The surface this binder covers is a mixed one. It has a greasy patch of leucine, isoleucine and phenylalanine, a run of exposed backbone, and a rim carrying acidic side chains. It belongs to a diacylglycerol/lipid kinase family protein from an unclassified Mesorhizobium, and the chain we look at may be just one domain of it. The binder is a nanobody, a single antibody domain that reaches its target mostly through three loops, CDR1, CDR2 and CDR3.

Every effect I describe rests on how a structure prediction model scores the interface, so structures and outcomes alike are computed, not measured.

Here are the two chains, each numbered straight through from its first residue.

Target: MKVGVVLNPIAGGGRLKRHWPEVSASLKKHFGGYELRETQAEGDAERLALDLAASGFDLVIAAGGDGTASETADGLLQA

Starting nanobody: DVQLQASGGGSVQAGGSLRLSCVASQNLSDMVLAGWYRQVPGSQRERVALIIIRVTLYAGSVEGRFTISRDNAKNSIYLQMNNLKPEDSAVYYCRALFSRFYWGQGTQVTVSS

Predicted starting complex, target first:
């Protein structure tokens, strides 16, 4: 399974990025590995998710954001 | 497959509180992340809370009022909603990632002024 993650590095005032090593270890343990993309501006999450889906990723995980559905497509291949 | 059962919705006056529960049919030790989403008819689902390991994240409109938590002993994810406002009225759904994403069925929250 090829897993991609779109991370908003300022989510929770930066808490998600600060704790990312622990999250990363869990993702690697569960899925064996993943590729990370970080957002840099509003709207990036959708673009990055589409790029991952187009690159043959089986699962795209939205990590972060303020809970708006529009930032991260469930552009997931529902396995 | 994992089954998620959301409950705890209901009617409450503005300023009130509700606690939503989401019971999973599988041990939460296998869960990567979970979240609560809400949807008003005619709109898209909005993620209001997310929990990843011990990190919690919230939509700005609910921060300080809502708290997501988990209880591994009960295979449950909770959303504590305090100081409820009419704009919080929606169908609430839990979502969790195990081997893949699963959705719970919705539970209606209605906040009257």
């Amino acid at each position: 399974m090829k897993v991609g993650v779109v991370l908003n590095p300022i989510a929770g005032g930066g808490r998600l990025k600060r704790h990312w090593p622990e999250v990363s270890a869990s993702l690697k343990k569960h899925f064996g590995g993943y590729e990370l993309r970080e957002t840099q501006a509003e709207g990036d999450a959708e673009r990055l998710a589409l790029d991952l889906a187009a690159s043959g990723f089986d699962l795209v995980i939205a990590a972060g954001g303020d809970g708006t559905a529009s930032e991260t497509a469930d552009g997931l291949l529902q396995a | 497959d994992v089954q998620l059962q959301a409950s705890g919705g209901g009617s409450v006056q503005a300023g009130g509180s509700l606690r939503l529960s989401c019971v999973a049919s599988q041990n939460l030790s296998d869960m990567v992340l979970a979240g609560w989403y809400r949807q008003v008819p005619g709109s898209q689902r909005e993620r209001v809370a997310l929990i990843i390991i011990r990190v919690t994240l919230y939509a700005g409109s609910v921060e300080g009022r809502f708290t997501i938590s988990r209880d591994n002993a009960k295979n449950s994810i909770y959303l504590q909603m305090n100081n409820l406002k009419p704009e919080d009225s929606a169908v609430y759904y839990c979502r969790a990632l195990f081997s893949r994403f699963y959705w719970g069925q919705g539970t209606q929250v209605t906040v009257s002024s």

In the starting model, CDR2 lies along the target's first helix. Binder Val55 and Leu57 pack on target Leu16, and binder Arg54 pairs with target Glu22. CDR1 offers Val32 to target His30 and Phe31. From CDR3, Leu97 sits on target Phe31 and Ile61, Phe101 rests on target Leu59, and Arg95 forms a salt bridge with target Asp74. Each mutant below starts from the best design so far.

## Tyr58→Phe

Our first substitution is at the end of CDR2, and it removes a single hydroxyl group. What Tyr58→Phe does, basically, is reduce predicted binding, and by a lot. The model no longer settles on a trustworthy placement for the binder. Before the change, Tyr58 only grazes target Asp66, so the contacts don't explain so large a drop. The starting design stays our reference.

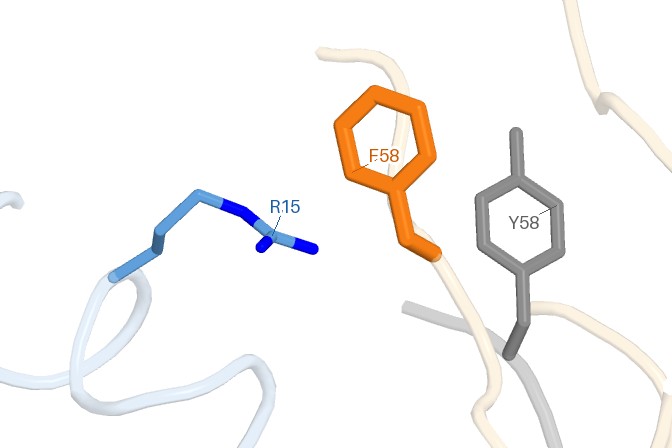
Tyr58→Phe in close-up, laid onto the earlier design's pose, with the old side chain gray, the new one orange and target Arg15 blue. The close-ups each come from a single predicted structure, whose polar contacts are dashed; the description keeps to bonds found in a majority of the models.

## Ile52→Leu + Phe98→Leu + Arg100→Ser

Now three substitutions together, one in CDR2 and two in CDR3. Carrying them, the binder forms a predicted interaction with the target that is far weaker than that of the best design so far. Again the placement becomes unreliable. Ile52 had been packing on target Val23, while Phe98 and Arg100 made only light contact, with target Phe31 and Gln78. The three changes come as a package, so we can't say which one does the damage. None is kept.

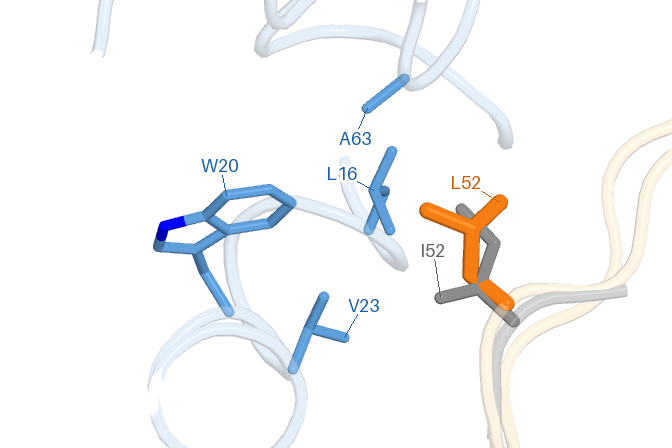
Ile52→Leu in close-up, laid onto the earlier design's pose, near target Leu16, Trp20, Val23 and Ala63.

## Leu97→Phe

This one is a single swap in CDR3, from one greasy side chain to a bulkier, aromatic one. Put simply, Leu97→Phe makes this binder stick to the target much less tightly, by prediction. Leu97 sits on target Phe31 and Ile61, and with Phe there the model loses confidence in the whole arrangement. My inference is that the larger ring doesn't fit the space leucine fills. Leu97 stays.

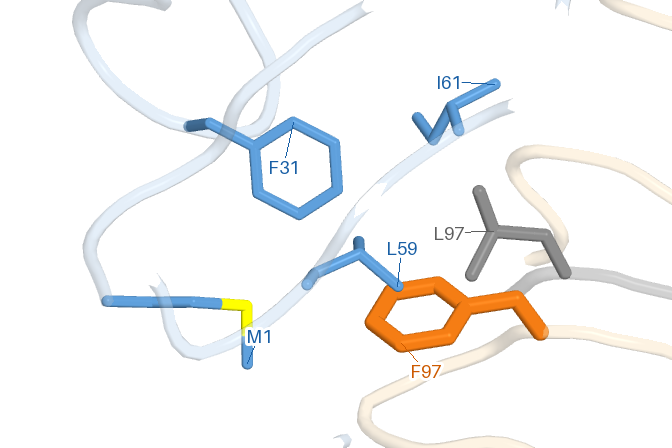
Leu97→Phe in close-up, with target Met1, Phe31, Leu59 and Ile61.

## Phe101→Tyr

Further along CDR3, this mutant keeps the aromatic ring and adds a hydroxyl. What Phe101→Tyr does, basically, is boost predicted binding. Phe101 packs only on target Leu59. Tyr101 keeps that contact, reaches target Asp74 and Gln78 as well, and hydrogen-bonds to Asp74. Elsewhere, binder Glu46 now packs on target Gly67. A likely reason for the gain is that the ring still suits the leucine while the hydroxyl gives the acidic neighbor a polar partner. Tyr101 is carried forward.

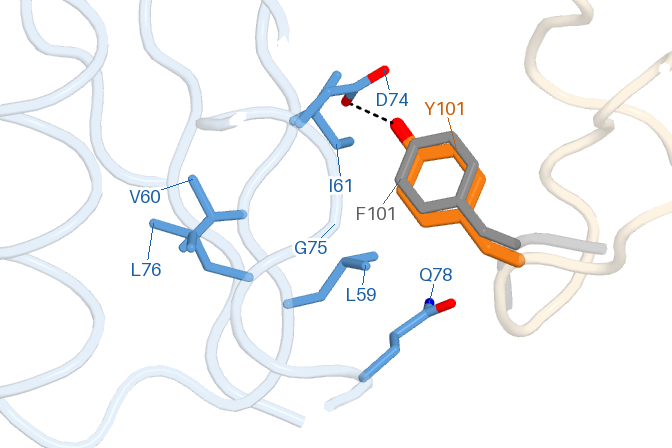
Phe101→Tyr in close-up, with target Leu59, Val60, Ile61, Asp74, Gly75, Leu76 and Gln78.

## Tyr101→Pro

Same position, very different side chain: proline is small and has no hydroxyl. Carrying Tyr101→Pro, the binder forms a predicted interaction with the target that is weaker than that of the best design so far. Pro101 still packs on target Leu59, but the contacts with Asp74 and Gln78 go, and so does the hydrogen bond to Asp74. That loss probably accounts for at least part of the drop. We keep Tyr101.

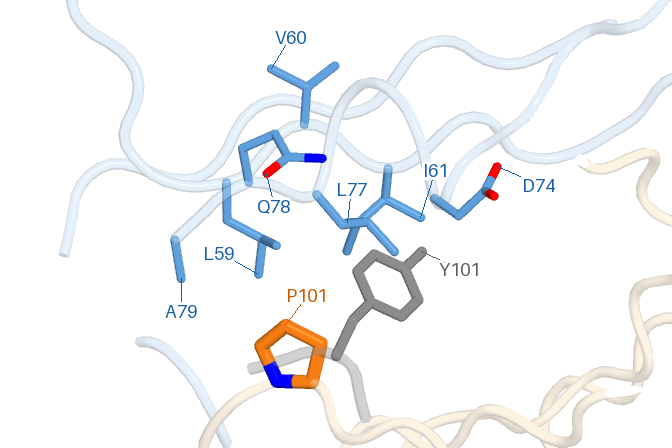
Tyr101→Pro in close-up, with target Leu59, Val60, Ile61, Asp74, Leu77, Gln78 and Ala79.

## Arg54→Lys

Back to CDR2, for a swap of one positive charge for another. Put simply, Arg54→Lys makes this binder stick to the target about as before, according to the model. Arg54 forms a salt bridge with target Glu22, whereas Lys54 only brushes against it. So the salt bridge disappears and the prediction hardly notices, which suggests that this pairing contributes little here. With nothing gained, Arg54 stays for now.

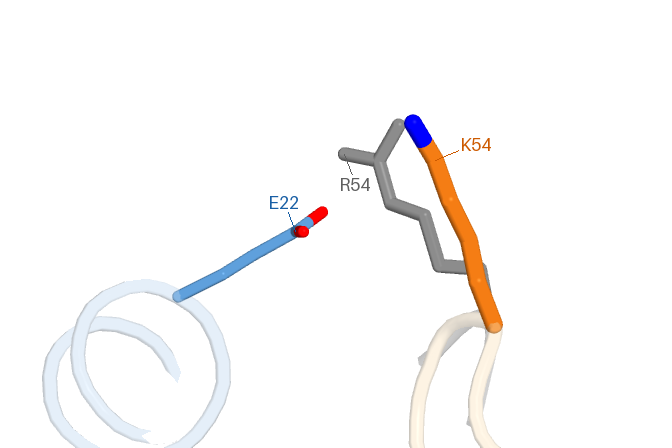
Arg54→Lys in close-up, with target Glu22.

## Val32→Ile

Over in CDR1, this substitution makes a greasy side chain slightly larger. What Val32→Ile does, basically, is leave predicted binding about as it was. Val32 packs on target His30 and Phe31, and Ile32 packs on the same two residues. The likely reading is that this spot accepts either of these similar side chains. The best design so far keeps its valine.

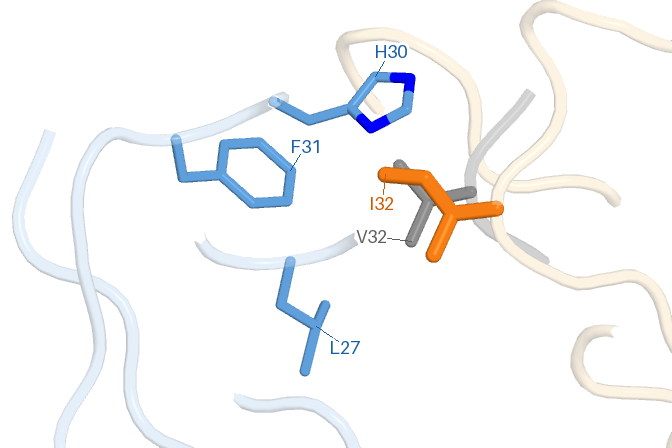
Val32→Ile in close-up, with target Leu27, His30 and Phe31.

## Leu50→Gln

At the start of CDR2, a greasy side chain gives way to a polar one. Carrying Leu50→Gln, the binder forms a predicted interaction with the target that is stronger than that of the best design so far. Leu50 merely grazes target Ala62 and Gly64, while the Gln50 side chain hydrogen-bonds to the backbone of both. That probably helps, since exposed backbone favors a polar partner.

It isn't all gain. Binder Tyr37 loses a hydrogen bond to target Asp74, Arg47 loses a salt bridge with the same residue, and Glu46 lets go of Gly67. Even so, the balance is favorable, and Gln50 joins Tyr101 in the best design so far.

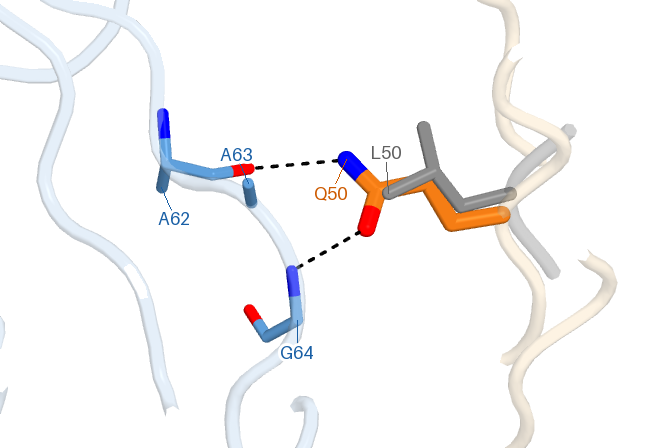
Leu50→Gln in close-up, with target Ala62, Ala63 and Gly64.

## Ile52→Tyr + Ile53→Leu + Arg95→Asn

Two neighbors in CDR2 change here, along with a charged residue in CDR3. Put simply, this trio makes the binder stick to the target far less tightly in the model. Tyr52 keeps Ile52's packing and hydrogen-bonds to the backbone of target Ala62 and Gly64, but Gln50 loses its own bonds to those same two residues. Leu53 gives up target Val23. Asn95 makes no lasting contact, where Arg95 had a salt bridge with target Asp74. Losing that positive charge may well hurt, though the trio can't prove it. All three are dropped.

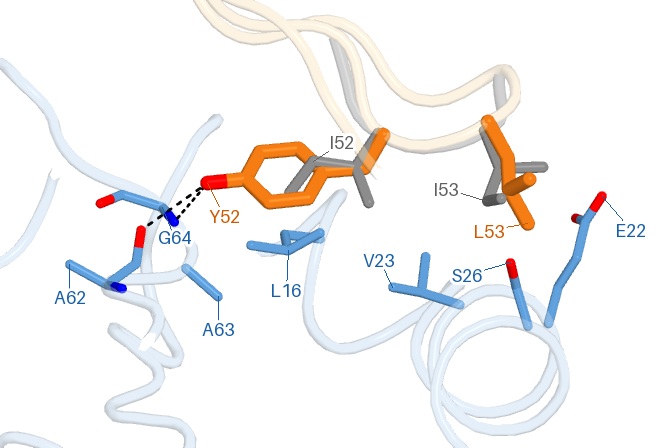
Ile52→Tyr and Ile53→Leu in close-up, with target Leu16, Glu22, Val23, Ser26, Ala62, Ala63 and Gly64.

## Leu57→Ile + Ala59→Gly + Tyr101→Leu

Next, two small changes late in CDR2, plus a greasy replacement for Tyr101. What this combination does, basically, is reduce predicted binding severely, and the pose is no longer dependable. Beforehand, Leu57 packs on target Ala11, Ala59 touches nothing steadily, and Tyr101 packs on target Leu59 and Asp74. Leucine can't offer Asp74 a polar group, which may matter, but the blame can't be divided among the three. The best design so far is unchanged.

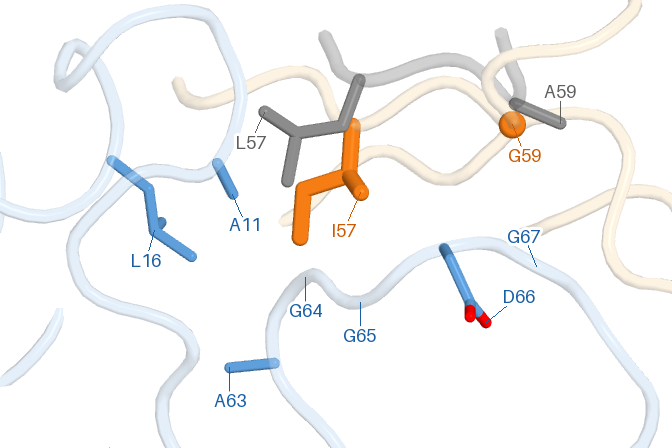
Leu57→Ile and Ala59→Gly in close-up, laid onto the earlier design's pose, with target Ala11, Leu16, Ala63, Gly64, Gly65, Asp66 and Gly67.

## Val32→Pro + Leu33→Val + Leu97→Ser

This mutant alters two CDR1 residues and returns to Leu97. Carrying these substitutions, the binder forms a predicted interaction with the target that is weaker than that of the best design so far. Pro32 still packs on target His30 and Phe31 and adds Leu27, and Val33 picks up Ile61. Leu97, though, had covered target Phe31, Leu59 and Ile61, and Ser97 only skims Phe31. A small polar side chain is a poor substitute on a greasy patch, so that is my best guess, with the other two changes still in play. We go back to the best design so far.

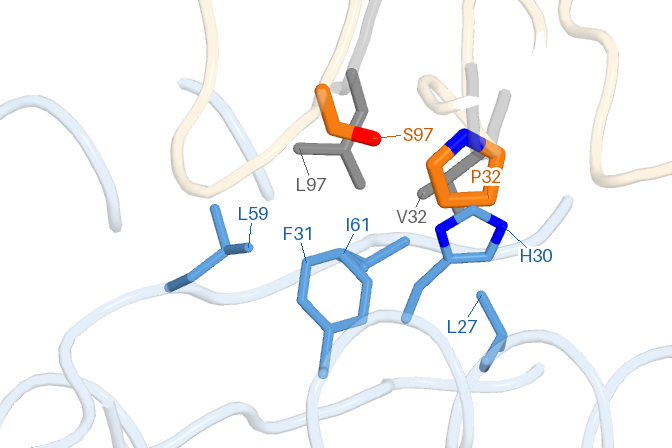
Val32→Pro and Leu97→Ser in close-up, with target Leu27, His30, Phe31, Leu59 and Ile61.

## Ser29→Ala + Arg54→Gly + Phe98→Tyr

One substitution in each CDR loop this time. Put simply, the three together make this binder stick to the target about as before, as far as the model can tell. Ala29 and Tyr98 touch the target as lightly as the residues they replace. Gly54 has no side chain to reach target Glu22, so that salt bridge is gone. Meanwhile, Tyr37 and Arg47 regain their polar contacts with target Asp74, which may offset a loss elsewhere. None of the three is adopted.

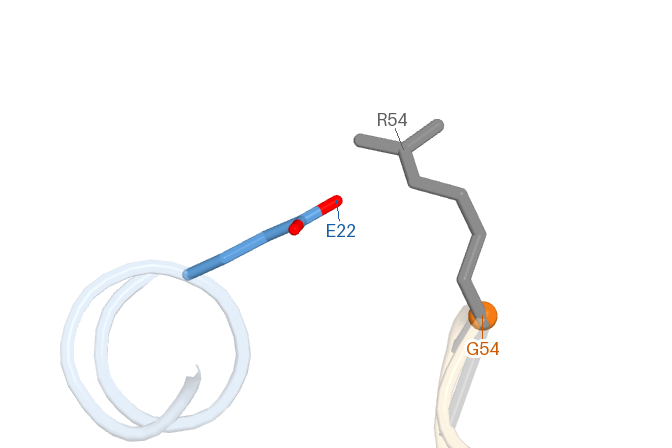
Arg54→Gly in close-up, with target Glu22.

## Val32→Glu + Leu97→Phe + Ser99→Thr

Here an acidic residue enters CDR1, and Leu97→Phe returns alongside a small change at its CDR3 neighbor, Ser99. What this mutant does, basically, is reduce predicted binding drastically, with no believable placement left. Val32 and Leu97 had both packed on target Phe31, and a charged glutamate is an unlikely match for that ring. Leu97→Phe also did badly by itself in an earlier background, so it may be enough to cause the trouble. The previous residues stay.

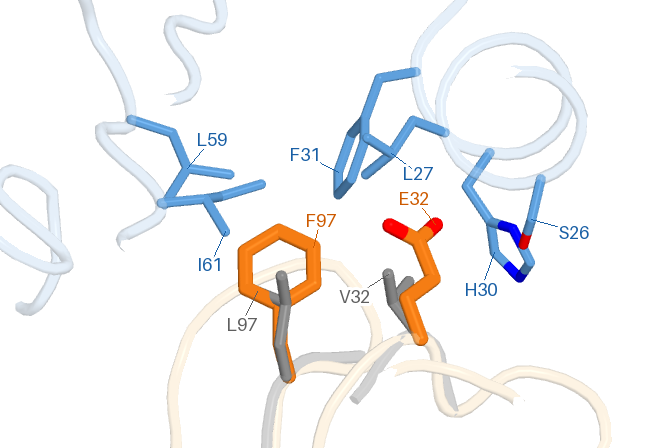
Val32→Glu and Leu97→Phe in close-up, laid onto the earlier design's pose, with target Ser26, Leu27, His30, Phe31, Leu59 and Ile61.

## Ile53→Tyr + Arg54→Ser + Ser99→Trp

Two neighbors in CDR2 change, and a large aromatic residue goes into CDR3. Carrying this set, the binder forms a predicted interaction with the target that is stronger than that of the best design so far. In CDR2, contacts actually shrink: Tyr53 keeps target Ser26 but drops Glu22 and Val23, and Ser54 touches nothing steadily.

In CDR3, Ser99 had barely met target Phe31, while Trp99 packs on both His30 and Phe31. The backbone of Phe98 now hydrogen-bonds to His30, and Arg95 packs on Glu71. The broad aromatic surface of Trp99 is a plausible source of the gain, but no mutant isolates it. All three substitutions are carried forward.

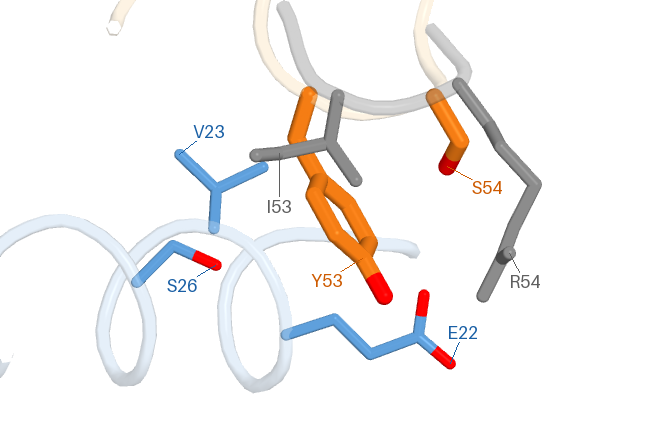
Ile53→Tyr and Arg54→Ser in close-up, with target Glu22, Val23 and Ser26.

## Arg95→Lys + Phe98→Ser + Trp99→Leu

Three CDR3 positions change at once. Put simply, this combination makes the binder stick to the target less tightly, by prediction. Lys95 keeps the salt bridge with target Asp74 but loses Arg95's hydrogen bond to Ser70 and its packing on Glu71. Ser98 preserves the backbone hydrogen bond to His30. Leu99 makes only light contact where Trp99 packed on His30 and Phe31. The smaller, non-aromatic side chain may be part of the problem, but so may Lys95. All three are set aside.

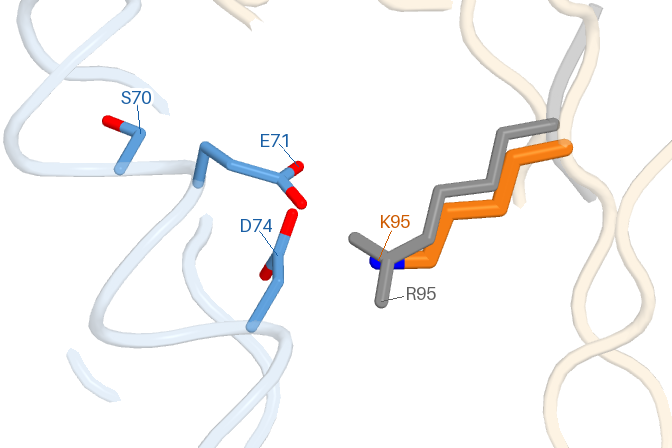
Arg95→Lys in close-up, with target Ser70, Glu71 and Asp74.

## Tyr101→Lys

Position 101 again, now with a positive charge close to an acidic residue. What Tyr101→Lys does, basically, is reduce predicted binding, and heavily. Tyr101 packs on target Leu59 and Asp74, and with lysine the model can't place the binder reliably. Opposite charge alone evidently doesn't make up for the lost tyrosine in this prediction, perhaps because a charged chain suits Leu59 poorly. Tyr101 remains.

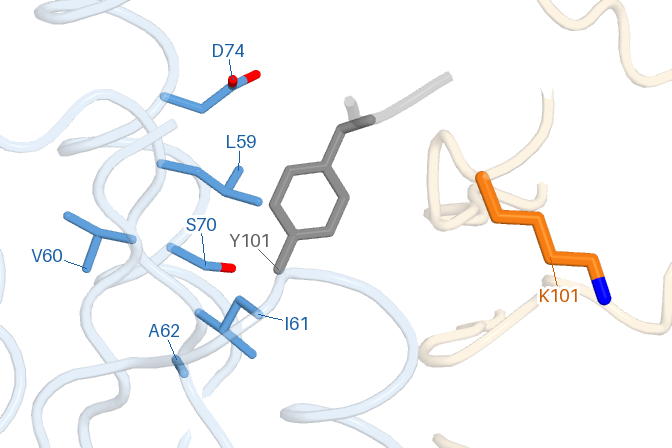
Tyr101→Lys in close-up, laid onto the earlier design's pose, with target Leu59, Val60, Ile61, Ala62, Ser70 and Asp74.

## Thr56→Ser + Leu57→Phe + Trp99→Phe

This mutant makes two changes in CDR2 and trades one aromatic residue for another in CDR3. Carrying them, the binder forms a predicted interaction with the target that is far weaker than that of the best design so far. Yet the direct contacts look healthy. Ser56 keeps its backbone hydrogen bond to target Arg15, Phe57 keeps Ala11 and Leu16 and adds Gly12, and Phe99 still packs on His30 and Phe31. Some contacts are lost elsewhere, including Arg95's hydrogen bond to Ser70, but others appear. The contacts don't really explain the size of the fall, and the substitutions are rejected.

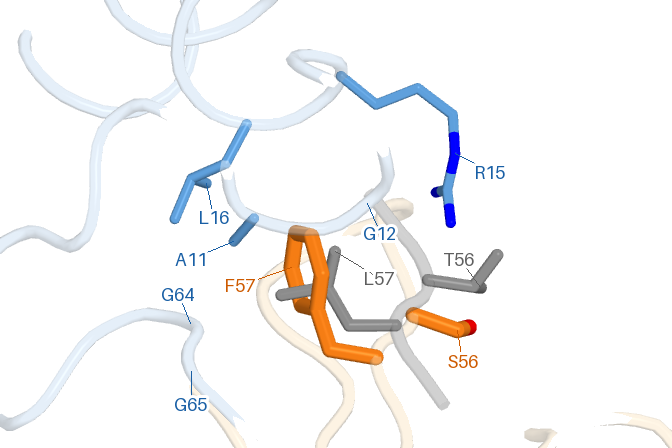
Thr56→Ser and Leu57→Phe in close-up, with target Ala11, Gly12, Arg15, Leu16, Gly64 and Gly65.

## The overall best

The best design overall is the one carrying Leu50→Gln, Ile53→Tyr, Arg54→Ser, Ser99→Trp and Phe101→Tyr. It is predicted to bind far better than the starting nanobody, although confidence in its modelled interface is only moderate.

Final nanobody: DVQLQASGGGSVQAGGSLRLSCVASQNLSDMVLAGWYRQVPGSQRERVAQIIYSVTLYAGSVEGRFTISRDNAKNSIYLQMNNLKPEDSAVYYCRALFWRYYWGQGTQVTVSS

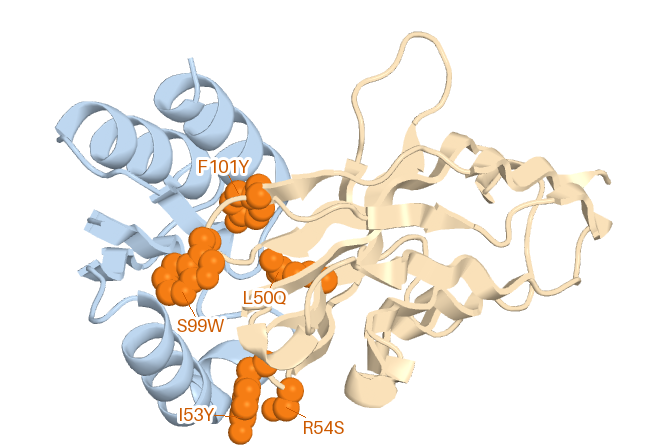
The whole final complex, target pale blue and binder pale orange, with the side chains that differ from the start as orange spheres.

## What this target wants from a binder

The clearest lesson sits at binder position 101. The predictions favor tyrosine, with a ring for target Leu59 and a hydroxyl close to Asp74. Phenylalanine ranks below it, proline and lysine each fall short as single changes, and leucine fails in company.

At position 50, they favor glutamine, whose side chain can bond to the exposed backbone of target Ala62 and Gly64. At 97, they favor leucine against the greasy patch. Phenylalanine fails there by itself, and serine does poorly within a group. Position 32 accepts valine or isoleucine beside His30 and Phe31, while proline and glutamate appear only in weaker combinations.

Other advice is more tentative. Arginine at 95 looks worth keeping near Asp74, Ser70 and Glu71, since the mutants with asparagine or lysine there both lose ground, though never alone. Tryptophan at 99 arrives in a successful trio, and the groups that replace it do worse. Position 54 seems forgiving: losing its salt bridge with Glu22 costs little by itself. And Tyr58 is best left alone, even though its contacts don't tell us why.

So the predictions favor a snug greasy center, polar side chains where backbone is exposed, and positive charge or a hydroxyl near the acidic rim. They warn against bulk at 97 and against assuming that a charge can replace a ring at 101. Whether any of these designs really binds is still unknown.